# An antibody Fv against the HicA-like protein YcfA

The target is YcfA, a predicted RNA-binding protein of the HicA-like family from Alphaproteobacteria: MLTSSREIIRRLEREGWTLVRVTGSHHVFKNPASGNTLVVPHPKKDLGKGLVRAIYKGAGWNPD

The starting design is an antibody Fv: VH: EVQLVQSGAEVKKPGSSVKVSCKASGGTASIIDYSWVRQAPGQGLEWMGVIKLYDGDTNYAQKFQGRVTITADESTSTAYMELSSLRSEDTAVYYCAREEFLVVGPAVGGYWGQGTLVTVSS VL: NFMLTQPHSVSESPGKTVTISCTRSSGSISLYAVQWYQQRPGSAPTTVIYDNTKRQSGVPDRFSGSIDSSSNSASLTISGLKTEDEADYYCQSSDSSDNSEVFGGGTKLTVL

Backbone model:
Amino acid sequence: MLTSSREIIRRLEREGWTLVRVTGSHHVFKNPASGNTLVVPHPKKDLGKGLVRAIYKGAGWNPD
Amino acid sequence: EVQLVQSGAEVKKPGSSVKVSCKASGGTASIIDYSWVRQAPGQGLEWMGVIKLYDGDTNYAQKFQGRVTITADESTSTAYMELSSLRSEDTAVYYCAREEFLVVGPAVGGYWGQGTLVTVSS
Amino acid sequence: NFMLTQPHSVSESPGKTVTISCTRSSGSISLYAVQWYQQRPGSAPTTVIYDNTKRQSGVPDRFSGSIDSSSNSASLTISGLKTEDEADYYCQSSDSSDNSEVFGGGTKLTVL
């Protein structure tokens, strides 16, 4: 699993998610096709395991 | 509904430290931030810093860097702010504020404690 | 770093509408979420608007928030003014570069 906010954001952007809001350090991404949103704390070198799993689930990504 | 209850007013001498507590009840969010904000008499709101509960990371306003420490004890749902080397200009009401986020879904909003008056006098 | 500039005071009669502006000095107002807080005399602040336009639970729908990208500003609009709306109002936003939060100077609303 990707664990850095930078790598997660790069993947979200490649898959068509766009940054729509920032609150504090929390970056809100939106998938314009589905309307779904994800919150990614950024910058963070290593996001905690639980948060990474929640992001993967929300993005539709398979953990490996 | 989240409720934030802060510790009581304090009177301090210059050069000492103060530690204010902020106990939370309720809430279901995945991402929780506690900020500390102060207000000197007759003045506006001034941000001091934040702790992010998901990893314990902190960030402080440059003005307070080196004097402020923000901590949290998740077992008691309590955040703390400690300010050292107090001076008379640190006399203010100190507020805790809690922002809540969902990883997936809409923003949830924020909540404020009732405030804690800290008076610094000789 | 950036600043949020608010008018020092505004006044209006009960039943009328008032708008309080909040102008951001640098960085995009529409990207960095704006919060609005109400503070009655002697009381703690309470959240009125978060994420630019969303009302905190329990806040009447006569309170609304908006963004104007062309002027790089946010606005709090209060319609159907009541005497209980007399308070100080603060806008707040952030800067992702250093994770700092900034409050506007505050606006004192007087309801005649």

The site spans target strands, their neighbouring loops and a helix. VL CDR-L1 makes backbone hydrogen bonds with target Val22, while VL Asp51 forms a salt bridge with target Arg21. VH Ile31, Asp33, Tyr54 and Phe101 gather around target His26, and VH Asp55 and Asp57 pair with target Lys44. In CDR-H3, VH Val103 bonds to the backbone of target Val39 and rests against Ala54 and Ile55 of the target helix.

Binder residues are labelled VH or VL, and numbering runs sequentially along each chain rather than by an antibody scheme. All structures and binding effects here are computed, and only experiments could confirm them. Each round starts from the best design so far and is compared with it.

## The light-chain edge and the target helix

Round 1 tries VH Tyr54→Ile / VL Leu31→Tyr / VL Asn52→Arg, and predicted binding is reduced. VH Ile54 meets target Leu51 but gives up the tyrosine's packing against target His26 and Pro41. VL Arg52 gains a hydrogen bond to the backbone of target Val20, while target Arg21 loses its packing with VL residue 31 and its bond to VL Ser30. The losses seem to outweigh the gains, and the starting design stays.

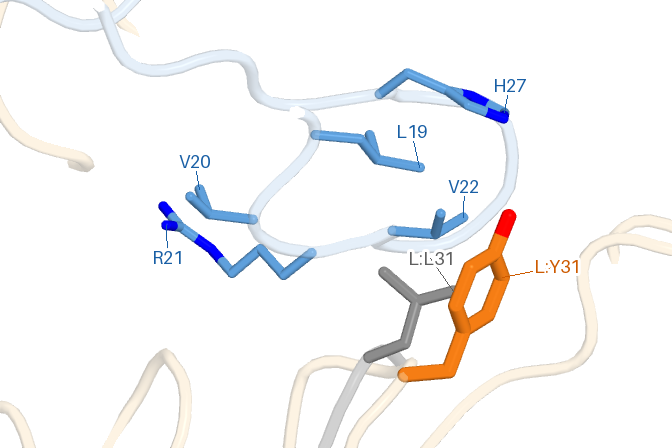
VL Leu31→Tyr beside target Leu19, Arg21 and Val22, with the old side chain gray, the new one orange and the target's residues blue. Each close-up shows one of several predicted models, with close polar atoms joined by dashes; the text goes by what most predictions agree on, which may be fewer bonds.

Round 2 makes VH Ser30→Asp, which is predicted to bind better. The serine has no lasting contact with the target, and the aspartate only grazes target Leu51, so the contacts do not explain the gain. The substitution is carried forward.

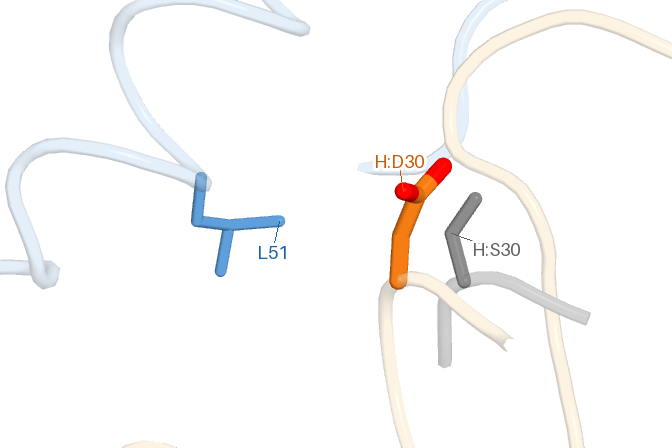
VH Ser30→Asp near target Leu51.

In round 3, VH Val103→Asn / VL Leu31→Ile / VL Asp51→Glu underperforms by a wide margin in silico and is dropped. VH Asn103 keeps the backbone bond to target Val39 but loses the packing against target Ala54 and Ile55. A polar amide probably suits this nonpolar patch poorly. VL Glu51 preserves the salt bridge, but VL Ile31 packs less widely and VH Ile31 and Tyr54 leave target Pro41, so the cost may be shared.

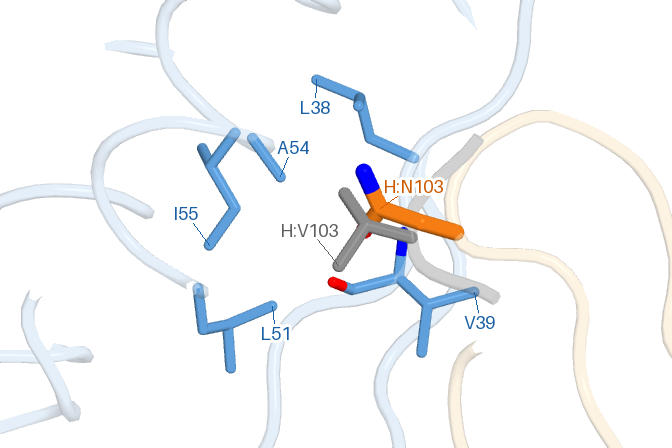
VH Val103→Asn among target Val39, Leu51, Ala54 and Ile55.

Round 4 tests VL Lys54→Arg, and predicted binding is essentially unchanged. The lysine lies near the like charge of target Arg21, whereas the arginine makes no persistent contact. Any repulsion relieved appears minor, and the lysine stays.

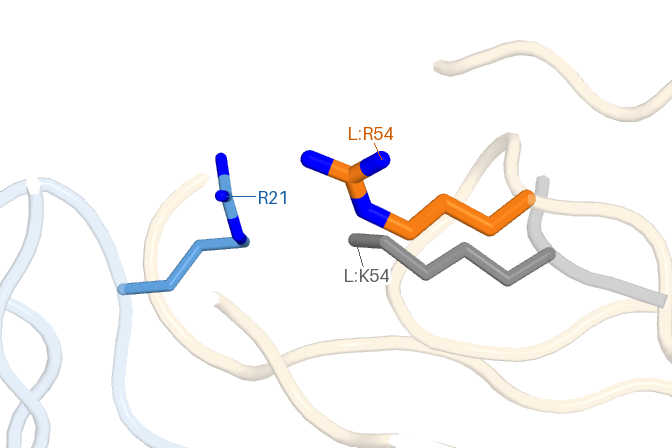
VL Lys54→Arg with target Arg21.

Round 5, VL Leu31→Ile / VL Asn99→Gly, is about level by the score and is not kept. VL Ile31 trades target Leu19 and Arg21 for Val20, retaining both the packing and the backbone bond with target Val22. VL Gly99, like the asparagine, only skims the loop at target Ser25. Holding the backbone pairing may matter more than the exact shape of the aliphatic side chain.

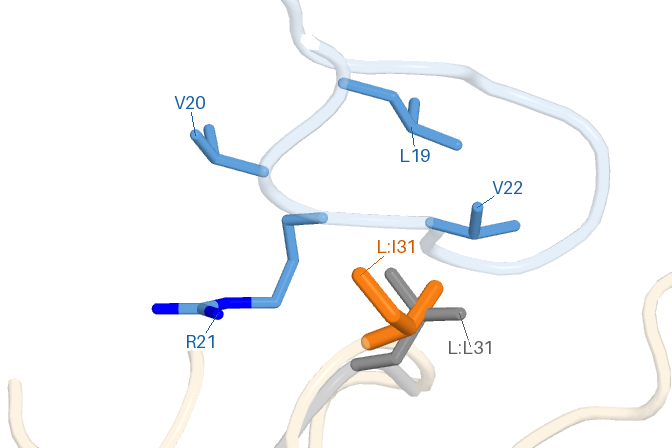
VL Leu31→Ile along target Leu19, Val20, Arg21 and Val22.

## The Ser25 and Lys44 loops

Round 6 combines VH Asp30→Trp / VH Lys52→Ser / VL Asn52→Glu and is predicted to bind far worse. VH Trp30 packs against target Gly50 and VL Glu52 gains a salt bridge with target Arg21. However, the short VH Ser52 lacks the lysine's hydrogen bond to target Ser25, and VH Tyr54 leaves target Pro41 while bonding to the backbone of target Gly48. These losses, or removal of the favourable VH Asp30, could be responsible. All three substitutions are discarded.

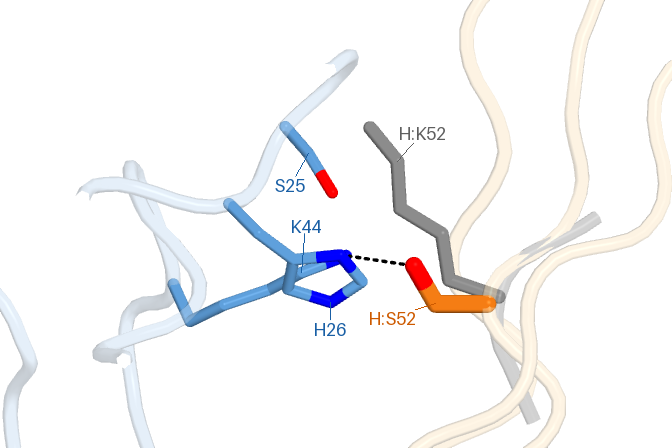
VH Lys52→Ser near target Ser25, His26 and Lys44.

With VH Asp55→Glu in round 7, predicted binding is about the same. The longer acid still lies against target Lys44, and its backbone adds a hydrogen bond to that residue. Either acid seems acceptable beside this flexible, positive side chain, and the aspartate remains.

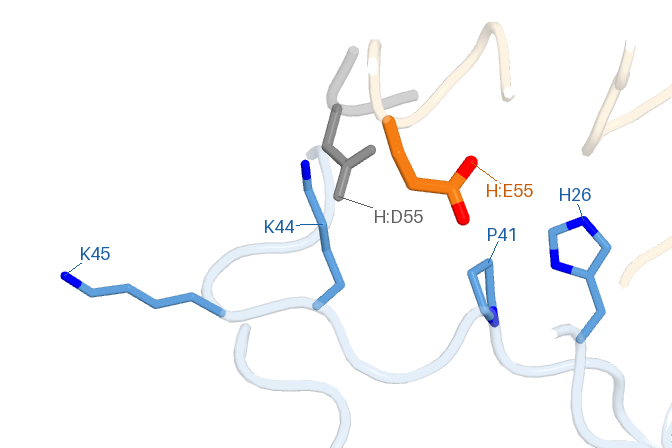
VH Asp55→Glu near target Pro41, Lys44 and Lys45.

## The strands at Val22 and Val39

Round 8 introduces VL Ala33→Gln, which is inferior by the score. The backbone bond to target Val22 and the packing against target Arg21 survive, but contact with target Thr23 goes. Because this substitution comes alone, the cost belongs to this position. A methyl group probably fits where the backbones approach closely better than a long polar side chain does, and the alanine is retained.

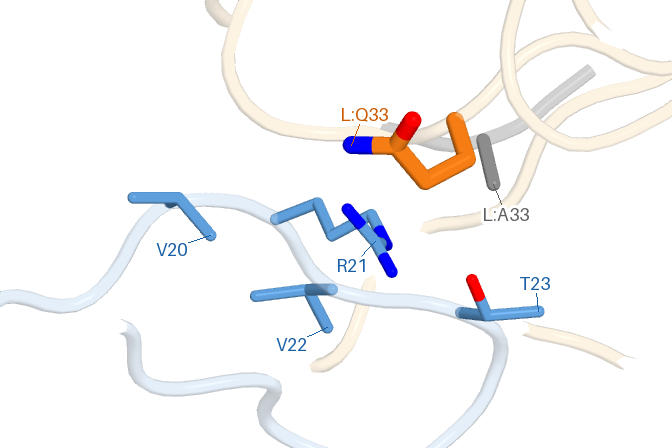
VL Ala33→Gln beside target Arg21, Val22 and Thr23.

Round 9 pairs VH Val103→Ile / VL Asp51→Thr and underperforms in silico. VH Ile103 keeps the valine's contacts and also reaches target Leu51. VL Thr51 still touches target Arg21 but, being neutral, cannot form the salt bridge. That loss is the more obvious explanation, although a cost from the larger isoleucine cannot be excluded. Neither is kept.

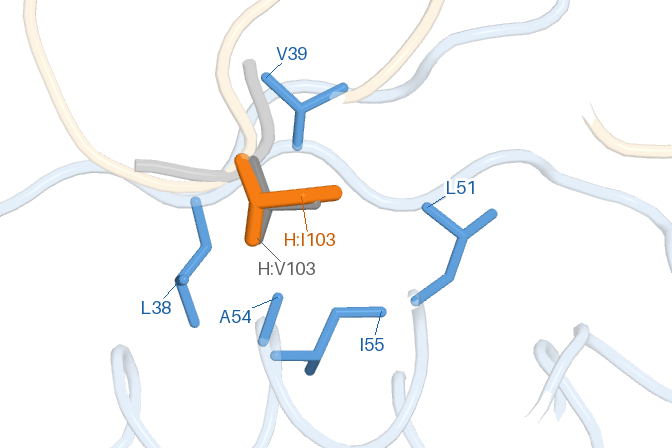
VH Val103→Ile among target Val39, Leu51, Ala54 and Ile55.

In round 10, VH Asp33→Leu / VL Leu31→Trp / VL Asn99→His reduces predicted binding and is set aside. VH Leu33 packs against target His26 without the aspartate's hydrogen bond. VL Trp31 keeps its backbone bond but exchanges packing against target Arg21 and Val22 for Val20. VL His99 bonds to target Ser25 while VH Lys52 stops doing so, suggesting that a new polar contact can simply displace an existing one.

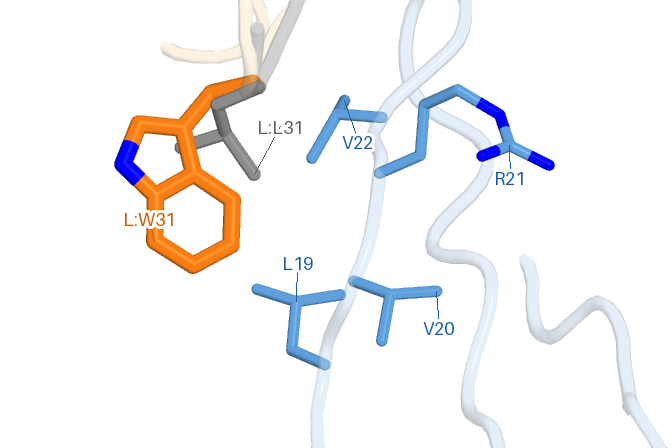
VL Leu31→Trp along target Leu19, Val20, Arg21 and Val22.

Round 11 makes VH Phe101→Leu / VH Val103→Trp / VL Lys54→Gly and is far inferior by the score. VH Leu101 retains target His26 but loses Thr23. VH Trp103 holds the backbone bond, yet packs against target Val39 and Leu51 instead of Ala54 and Ile55, perhaps because the indole is too large for the valine's place. VL Gly54 has no stable contact. The lost packing is a plausible cause, and the set is rejected.

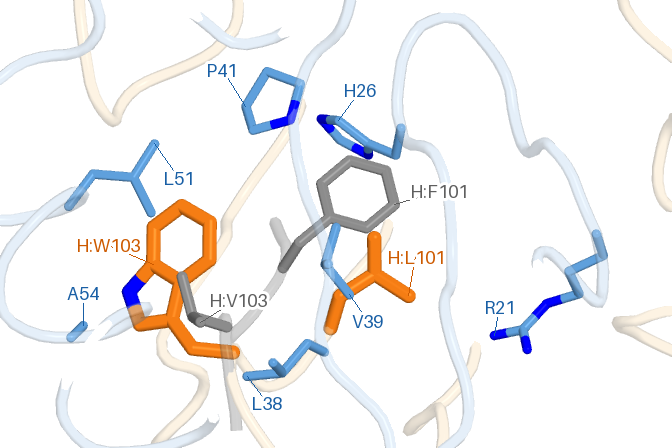
VH Val103→Trp / VH Phe101→Leu with target His26, Val39, Leu51 and Ala54.

## CDR-L3 and the rim of the interface

Round 12, VL Ser94→Arg / VL Asn99→His, is predicted to bind much worse and is dropped. VL Arg94 turns the serine's glancing contacts into packing against target Val22 and Gly24, with a bond to the latter's backbone. VL His99 only brushes target His42 and Pro43, and VH Lys52 again loses target Ser25. Larger side chains here may disturb how the target loop sits between VH and VL.

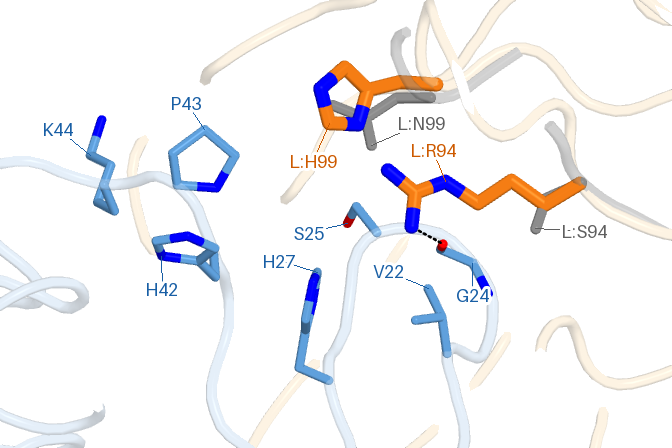
VL Ser94→Arg / VL Asn99→His near target Val22, Gly24, Ser25, His42 and Pro43.

Round 13 tests VH Leu102→Pro and leaves predicted binding essentially unchanged. Both residues make only marginal contact with target Val39, so the loop apparently tolerates proline's restricted backbone here. The leucine stays.

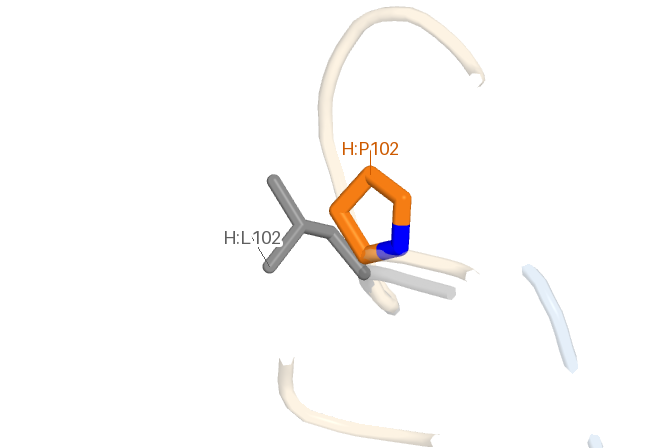
VH Leu102→Pro, with no target residue near enough to draw.

VL Ser30→Val, in round 14, performs about equally in silico and is not adopted. Either side chain just skirts target Val20 and Arg21, which probably gives a more hydrophobic residue little to bury.

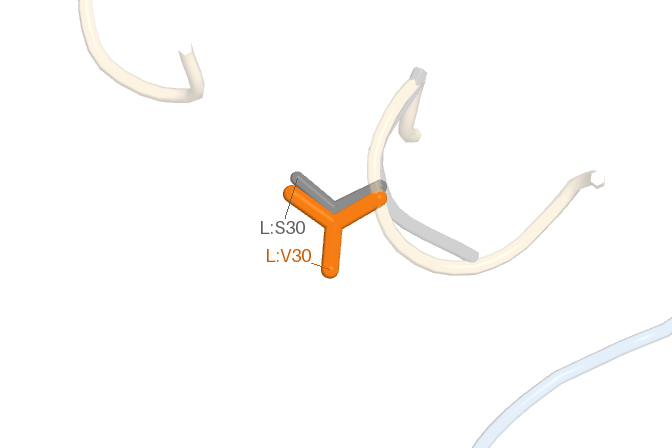
VL Ser30→Val, with no target residue within drawing range.

Round 15 tries VL Leu31→Phe / VL Tyr32→Phe, and the result is comparable by the score. VL Phe31 keeps the leucine's contacts and adds target Val20, while VL Phe32 covers target Val22 as the tyrosine does. Neither the extra packing nor the missing hydroxyl seems to matter much, and the pair is not carried forward.

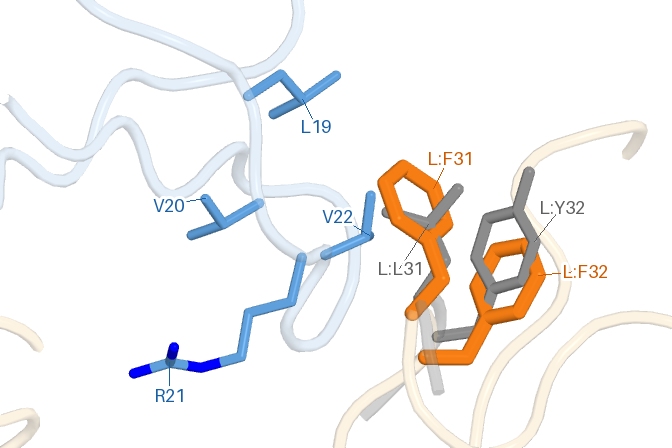
VL Leu31→Phe / VL Tyr32→Phe along target Leu19, Val20, Arg21 and Val22.

## Around target Pro41, Gly24 and Thr37

In round 16, VH Tyr54→Leu / VL Asn99→Gly / VL Glu101→Tyr improves predicted binding. VH Leu54 keeps target Pro41, Lys44 and Leu51 and adds Leu47, and VH Val103 now reaches target Leu51. VL Tyr101 packs against target Gly24, which the glutamate hardly touches; glycine leaves backbone exposed for a ring to lie on. VL Gly99 remains peripheral, as in round 5, so the other substitutions are likelier contributors, though neither is isolated. All three enter the best design so far.

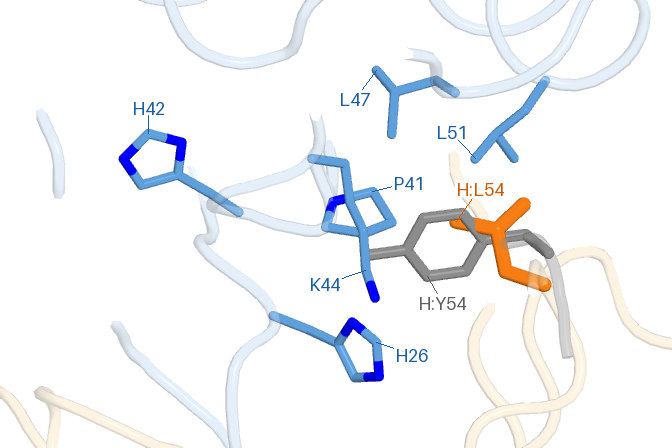
VH Tyr54→Leu among target Pro41, Lys44, Leu47 and Leu51.

Round 17 makes VH Leu54→Tyr / VH Pro106→Gly and outperforms that design in silico, so both are kept. The returning tyrosine packs against target Pro41 and Leu51 but not Lys44 or Leu47. VH Gly106 lightly touches target Thr37 and Val39, where the proline has no regular contact, and neighbouring VH Gly105 gains hydrogen bonds to target Thr37. VH Lys52 also no longer sits close to the like charge of target Lys44. Glycine's flexibility may let CDR-H3 settle against the strand, but its effect cannot be separated from the tyrosine's.

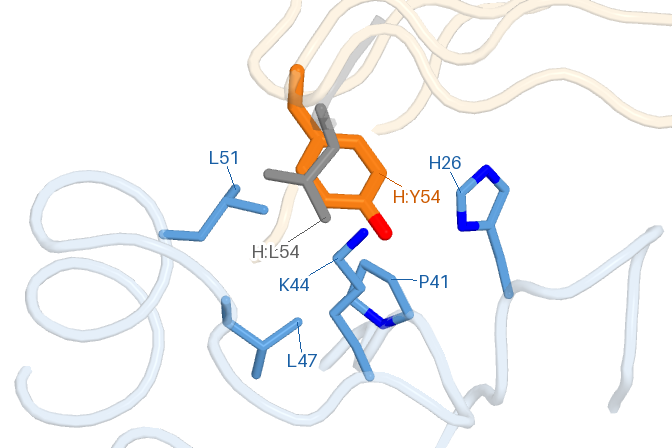
VH Leu54→Tyr among target His26, Pro41, Lys44, Leu47 and Leu51.

## The whole interface

The round 17 design is the best overall and is predicted to bind far better than the start. It carries VH Ser30→Asp / VH Pro106→Gly / VL Asn99→Gly / VL Glu101→Tyr, and its interface is modelled with confidence.

Its sequence is: VH: EVQLVQSGAEVKKPGSSVKVSCKASGGTADIIDYSWVRQAPGQGLEWMGVIKLYDGDTNYAQKFQGRVTITADESTSTAYMELSSLRSEDTAVYYCAREEFLVVGGAVGGYWGQGTLVTVSS VL: NFMLTQPHSVSESPGKTVTISCTRSSGSISLYAVQWYQQRPGSAPTTVIYDNTKRQSGVPDRFSGSIDSSSNSASLTISGLKTEDEADYYCQSSDSSDGSYVFGGGTKLTVL

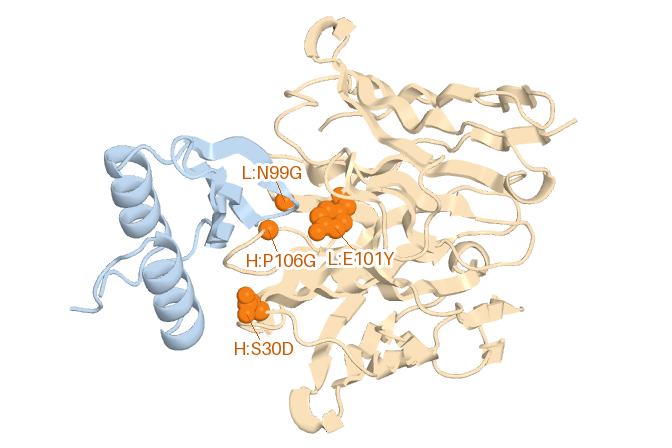
The whole final complex, with the target pale blue, the binder pale orange and the side chains that differ from the start as orange spheres.

The predictions favour a binder that pairs its backbone with the target's strands: VL residues 31 and 33 with target Val22, VH Val103 with target Val39, and VH Gly105 with target Thr37. They favour a small side chain at VL 33 and a compact hydrophobic one at VH 103, while VL 31 appears to accept leucine, isoleucine or phenylalanine. VH Ile31, Phe101 and a tyrosine or leucine at VH 54 cover the surface around target His26 and Pro41. Acids supply the polar partners: VL Asp51 for target Arg21, VH Asp33 for target His26, and VH Asp55 and Asp57 for target Lys44.

At the rim, VH Asp30 is favoured on its own, whereas VL Tyr101 and VH Gly106 are supported only in combinations. The predictions disfavour glutamine at VL 33. Less certainly, because the substitutions come in groups, they argue against a polar or very bulky VH 103, a neutral VL 51, shortening VH Lys52, and crowding the target's Gly24–Ser25 loop from VL 94 and 99.